A binder at this site had to satisfy oily and charged groups lying side by side. The target, an SHSP (small heat shock protein) domain-containing protein from unclassified candidate division Zixibacteria, offered nonpolar surface, exposed backbone and charges of both signs along its strands and loops. The changes in binding described here, like the structures, came from a model judging predicted interfaces, and none was measured.

The target sequence: MFDLRFAPHFIRFNNANTVWPDVDISETADNYLFKFEIPGMLKDDIKIWLENKTLTVSGEKKIPDNSERLIAERNFGKFERSFKLPETVDRDKVSAELVDGVLAITLLKVKVASEISIN

The starting nanobody, numbered sequentially along its chain: EVQLVESGGGLVQAGGSLRLSCVASGITGNFDFLAWYRQPPGNERDWVATILGSGTDYADSVKGRFTVSRDNAKNTLYLQMNSLEPEDTATYYCWDQVRPIWGQGTLVTVSS

Modelled complex:
């Protein structure tokens, strides 16, 4: 239950994981929209892959150099989140924008498939 | 605390049908980005079906035989399994991809 896309050295004992970055997902007639909160990151720090119906968003937020953190509540380090997408996503029509620390990934939908009846 | 509990598993003859349920408790908000996975004995966990809002998809091995659906009023995800084969024998897991949280699983055994 523990080994989907995690770093190779971690085993988790329950479903209550600390998972970051946070994401909101919304849907319209024409698309799905994923919004990830990743303040302080640049485009070059982030990788977005869509392979085998899986959207993967990964990156690394480096800890600032040369200072001791007396309180350490912010998320730093490597992250990876993966999402299994439905067939309605057009894998050739995906776009991403990073504005004000929010990564917005837009996934356009394909035309609705029709079942062909055998008469 | 959010929990997912699967039910509806059991022993069934090949060609038979089962309906699995996954009930979520402690959820605030929608139960909209979900999947079913299964783990055959001695094997890795395999993807079975996905639902995201209005969209669905299925693994090739179950397409046409299995149907995923949900009832958001009951915070319940369903998997209708028809024309079951011995190769469908596995522990079936409900997966909320966003939180994310796995259920504890329900065993399905299909006898030949």
């Amino acid at each position: 239950m523990f080994d989907l896309r995690f770093a190779p050295h971690f085993i988790r004992f329950n479903n209550a994981n600390t998972v970051w970055p946070d994401v909101d997902i919304s849907e319209t007639a024409d698309n799905y929209l994923f919004k990830f909160e990743i303040p302080g990151m640049l485009k070059d720090d982030i990788k977005i892959w869509l392979e085998n119906k899986t959207l993967t968003v990964s990156g690394e937020k480096k800890i600032p150099d040369n200072s001791e953190r007396l309180i350490a509540e912010r998320n730093f380090g490597k992250f990876e989140r993966s999402f299994k997408l439905p067939e309605t996503v057009d894998r050739d029509k995906v776009s991403a924008e990073l504005v004000d620390g929010v990564l917005a990934i837009t996934l356009l939908k394909v035309k609705v498939a029709s079942e062909i009846s055998i008469n | 605390e959010v929990q997912l509990v699967e039910s509806g598993g059991g022993l069934v003859q090949a060609g038979g049908s089962l309906r699995l349920s996954c009930v979520a408790s402690g959820i605030t908000g929608n139960f909209d980005f979900l999947a079913w996975y299964r783990q055959p004995p001695g094997n890795e966990r395999d993807w079975v079906a996905t639902i995201l809002g209005s969209g669905t998809d299925y693994a090739d091995s179950v397409k046409g035989r299995f149907t995923v659906s949900r009832d958001n009023a009951k915070n319940t995800l369903y998997l209708q399994m028809n024309s079951l084969e011995p190769e469908d024998t596995a522990t079936y897991y409900c997966w909320d991809q966003v939180r994310p949280i796995w259920g504890q699983g329900t065993l399905v055994t299909v006898s030949s």

The starting design served as the first running best. In it, the binder's Phe33 in CDR1 lay against target Ile25, Phe34, Phe83 and Lys84, while Gln97 in CDR3 touched Lys84 and hydrogen-bonded to its backbone. A variant combining F33V and Q97E came out about level in the prediction and was set aside. Val33 reached only Ile25, whereas Glu97 kept the backbone bond and added contacts with target Arg81 and Phe83. The two changes could have been neutral or could have offset each other.

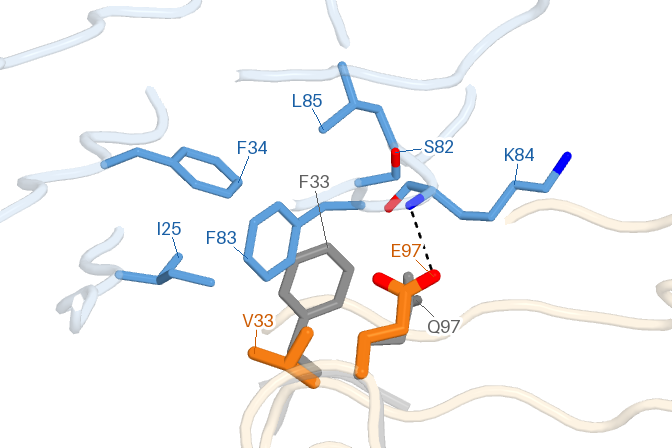
Q97E and F33V near target Ile25, Phe83 and Lys84, with old side chains gray, new ones orange and target residues blue. The close-ups each come from a single predicted structure, whose polar contacts are dashed; only those that persist from model to model count as bonds in the text.

F33Y added a hydroxyl to the same ring, and T50D put an acid in CDR2, where Thr50 had only grazed target Lys84, Leu85 and Pro86. This pair came out behind in the prediction. Tyr33 bonded to the Lys84 backbone, but Asp50 made little contact and the binder shifted. New salt bridges formed elsewhere, apparently too little to make up for losses that included the backbone bond between binder Thr56 and target Glu87.

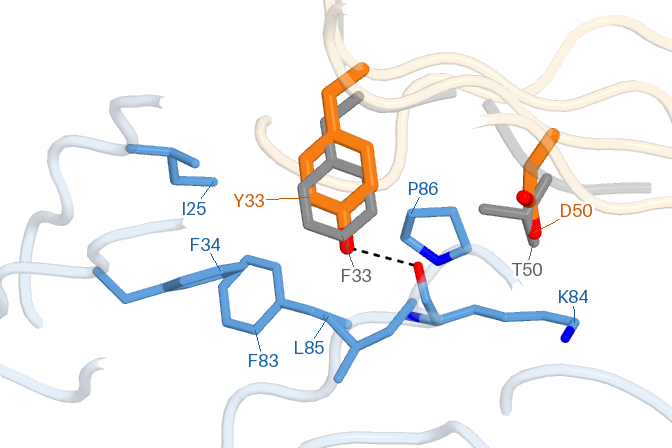
F33Y and T50D beside target Phe34, Phe83, Lys84 and Pro86.

In CDR2, Leu52 rested on target Tyr32 and Pro86, and the backbones of both Leu52 and Gly55 hydrogen-bonded to Tyr32. With L52E and G55V, the variant came out far behind in the prediction. The model could not place it reliably. A charge on a nonpolar patch or a branched residue replacing a flexible glycine might each have been responsible.

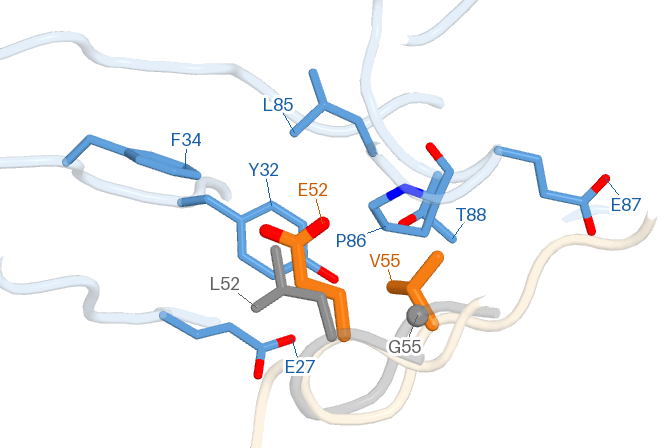
L52E and G55V laid onto the earlier design's pose, near target Tyr32 and Pro86.

T50E lengthened the lightly engaged Thr50, and came with D57T. The binder's Asp57 in CDR2 had formed a salt bridge with target Lys53, touched Pro86 and bonded to the backbone of Glu87, despite lying near that residue's like charge. The prediction had this variant coming out behind. Glu50 leaned on Lys84 and Thr57 bonded to the Leu85 and Glu87 backbones, but the bridge to Lys53 was gone, a plausible cost that the pairing left unproven.

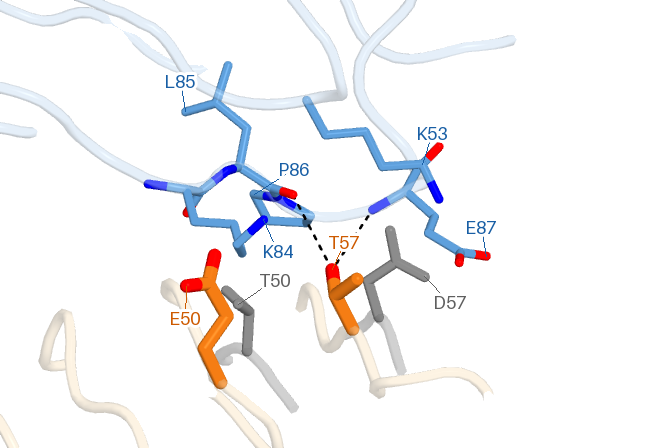
D57T and T50E with target Lys53, Lys84 and Glu87.

L52T alone put a smaller, more polar residue where leucine had covered target Tyr32 and Pro86. It came out behind in the prediction. Thr52 kept the same partners, although binder Asp57 lost its bond to the Glu87 backbone. Threonine probably buried less nonpolar surface than leucine.

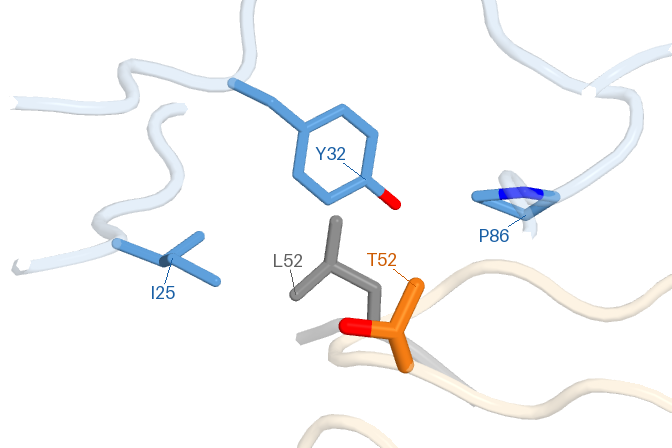
L52T near target Ile25, Tyr32 and Pro86.

L52K replaced that same leucine, on target Tyr32 and Pro86, with a long, positively charged side chain. The variant came out far behind in the prediction, and no trustworthy binding arrangement emerged. Since this was the only change, it suggested that the patch tolerated a charge poorly.

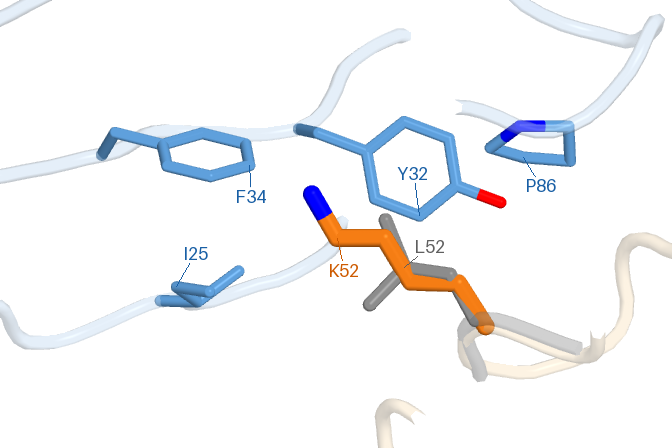
L52K laid onto the earlier design's pose, among target Ile25, Tyr32, Phe34 and Pro86.

The binder's Ser54 in CDR2 hydrogen-bonded to target Glu27 through both backbone and side chain. S54Y left the prediction about even, and the running best stood. Tyr54 hardly reached Glu27, while binder Thr50 gained contact with Pro86 and Gln97 with Phe83. The serine's bonds therefore seemed dispensable, or at least replaceable.

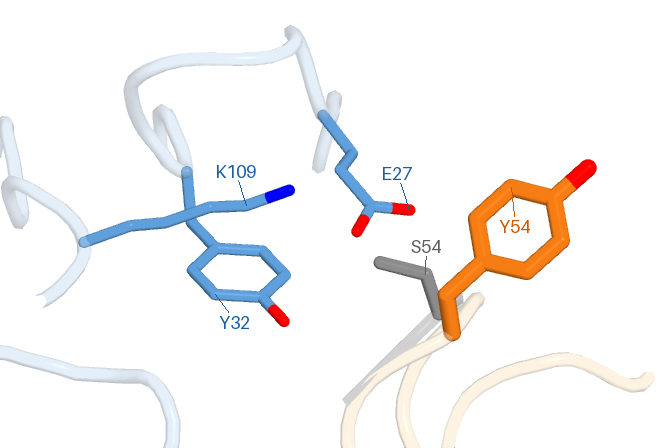
S54Y near target Glu27, Tyr32 and Lys109.

F33L removed the ring that spanned target Ile25, Phe34, Phe83 and Lys84, and S54G removed the hydroxyl that bonded to Glu27. Together they came out behind in the prediction. Leu33 met only Phe83, and Gly54 kept only its backbone bond. Both sites had thinned, but neither could be blamed alone.

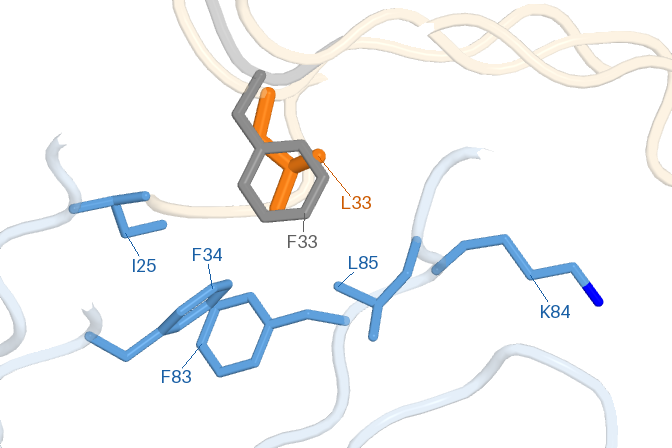
F33L near target Ile25, Phe34 and Phe83.

Next came G53Q, at a CDR2 glycine that just brushed target Glu27, with D57H, at the aspartate paired with target Lys53. In the prediction this variant came out far behind. Its placement was too uncertain to yield contacts, so a strained loop and a lost salt bridge remained possible explanations.

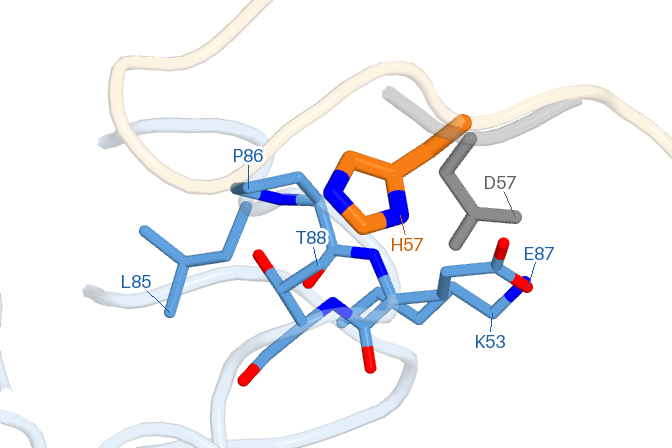
D57H laid onto the earlier design's pose, near target Lys53, Pro86 and Glu87.

F33V was then made by itself, again removing the ring from target Ile25, Phe34, Phe83 and Lys84. It came out ahead in the prediction and became the running best. Val33 touched only Ile25, and binder Asp57 lost its bond to the Glu87 backbone, so the contacts did not explain the gain. In hindsight, Q97E had probably cancelled this benefit in the first variant.

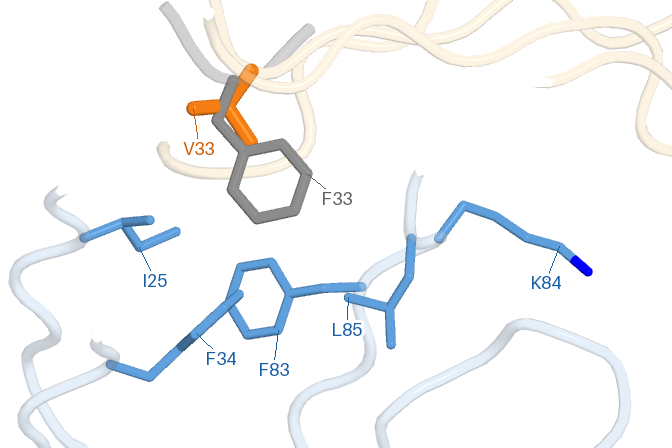
F33V beside target Ile25, Phe34, Phe83 and Lys84.

With Val33 in place, L52F enlarged the leucine lying on target Tyr32 and Pro86. The prediction put this variant ahead, and it was carried forward. Phe52 kept those partners and the backbone bond, and extended to target Ile25, Phe34 and Leu85, while Val33 lost touch with Ile25. Fuller coverage of the nonpolar patch was the likely benefit, consistent with the poorer showing of threonine and lysine.

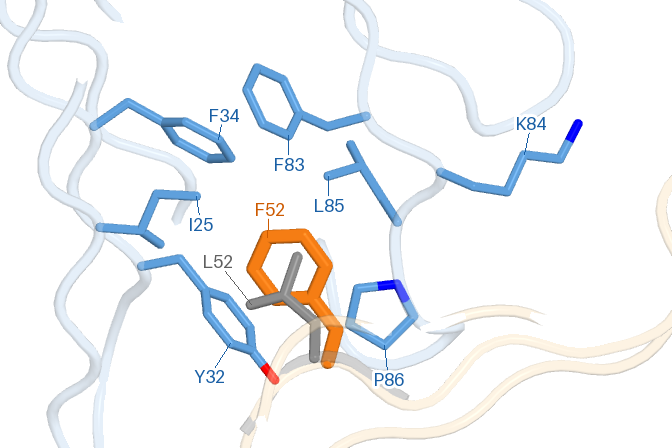
L52F among target Ile25, Tyr32, Phe34, Leu85 and Pro86.

S54T and D57E each added one carbon, to the serine bonded to target Glu27 and to the aspartate bridging to target Lys53. The pair came out far behind in the prediction. Yet Thr54 kept both hydrogen bonds and Glu57 kept the salt bridge, still close to the like charge of Glu87. Nothing in these contacts accounted for so large a drop.

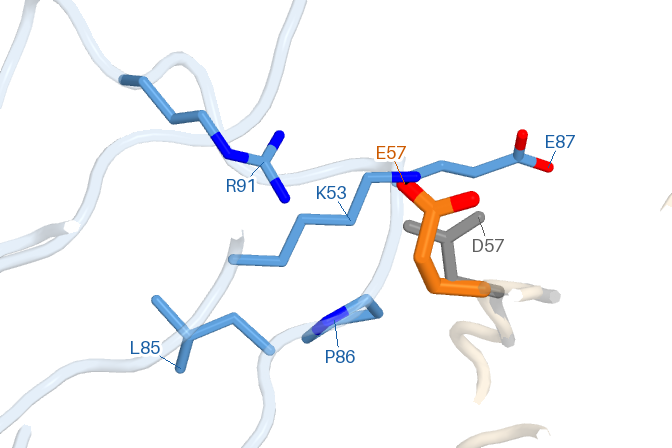
D57E with target Lys53, Pro86 and Glu87.

G53P altered only the binder glycine that skimmed target Glu27. This variant came out far behind in the prediction, with no dependable docking position. Proline restricts the backbone, and because the variant carrying glutamine here had also fared poorly, CDR2 may have needed glycine's flexibility or small size.

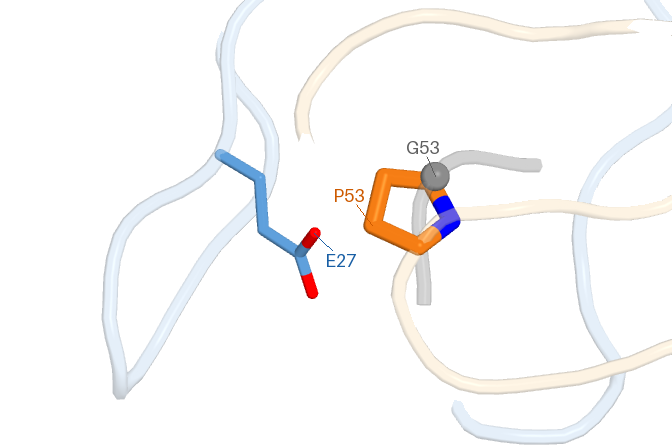
G53P laid out beside target Glu27.

F52I replaced the ring covering target Ile25, Tyr32, Phe34, Leu85 and Pro86, and P100Q replaced a CDR3 proline resting on target Val19. Coming out ahead in the prediction, the pair joined Val33 in the running best. Ile52 held Tyr32, Leu85 and Pro86, and Gln100 still touched Val19. Binder Val33 regained Ile25, while Thr50 settled against Lys84 and bonded to its backbone. The smaller residue at 52 may have let its neighbors approach, though neither change was tested alone.

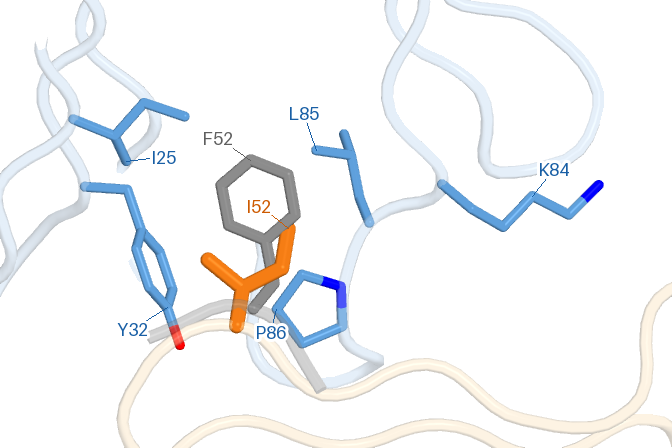
F52I near target Tyr32, Leu85 and Pro86, with the old binder laid onto the new pose.

The binder's Gln97 now lay against target Phe83 and Lys84 and bonded to the Lys84 backbone. Q97M came out neither ahead nor behind in the prediction and was not kept. Met97 preserved the packing without the hydrogen bond, and Val33 gained contact with Phe83 as Thr50 lost Leu85. Nonpolar contact apparently could stand in for that bond.

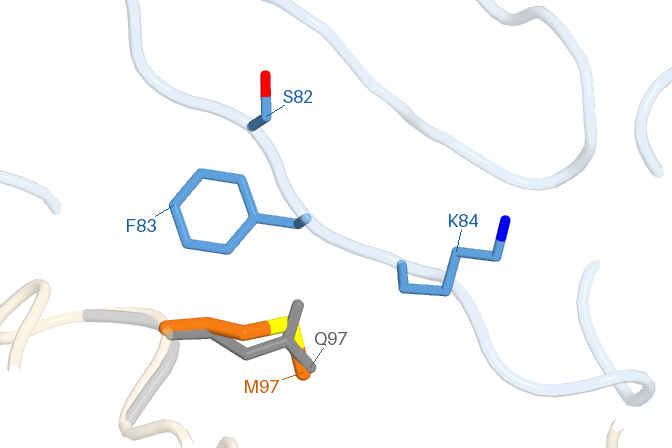
Q97M beside target Ser82, Phe83 and Lys84.

Another variant made Q97M, at the glutamine on target Phe83 and Lys84, together with F31W, at a CDR1 residue lacking any lasting target contact. The prediction again came out about level, leaving the running best unchanged. Met97 packed as before, and Trp31 found no stable partner, which probably explained why the larger ring added nothing.

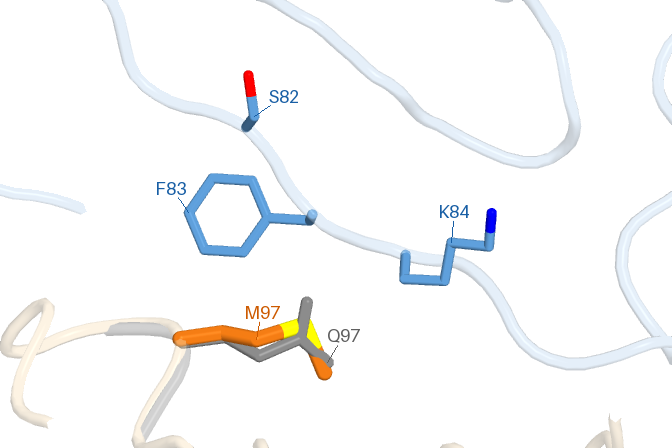
Q97M in the variant with F31W, near target Phe83 and Lys84.

The best design overall carried F33V, L52I and P100Q. It came out far ahead of the start in the prediction, with a confidently modelled interface.

Its sequence: EVQLVESGGGLVQAGGSLRLSCVASGITGNFDVLAWYRQPPGNERDWVATIIGSGTDYADSVKGRFTVSRDNAKNTLYLQMNSLEPEDTATYYCWDQVRQIWGQGTLVTVSS

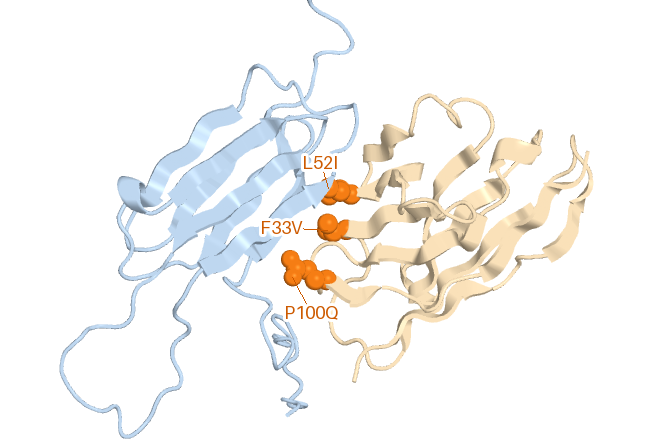
The final complex, with the target pale blue, the binder pale orange and side chains that differ from the start as orange spheres.

For this target, the predictions favored an interface carried largely by CDR2. Binder position 52 called for a sizeable nonpolar side chain, such as phenylalanine or isoleucine, over target Tyr32, Leu85 and Pro86, with the smaller valine preferred to phenylalanine at 33, beside Ile25. The best design kept Asp57 paired with target Lys53 and Thr50 against Lys84, along with backbone bonds from Ile52 and Gly55 to Tyr32, Thr56 to Glu87, and Val98 to Arg81. Position 97 accepted glutamine or methionine, and 54 tolerated tyrosine. The predictions argued against a charged or small polar residue at 52 and proline at 53. Less certainly, since these changes came only in pairs, they discouraged acids at 50 and any replacement of Gly55 or Asp57.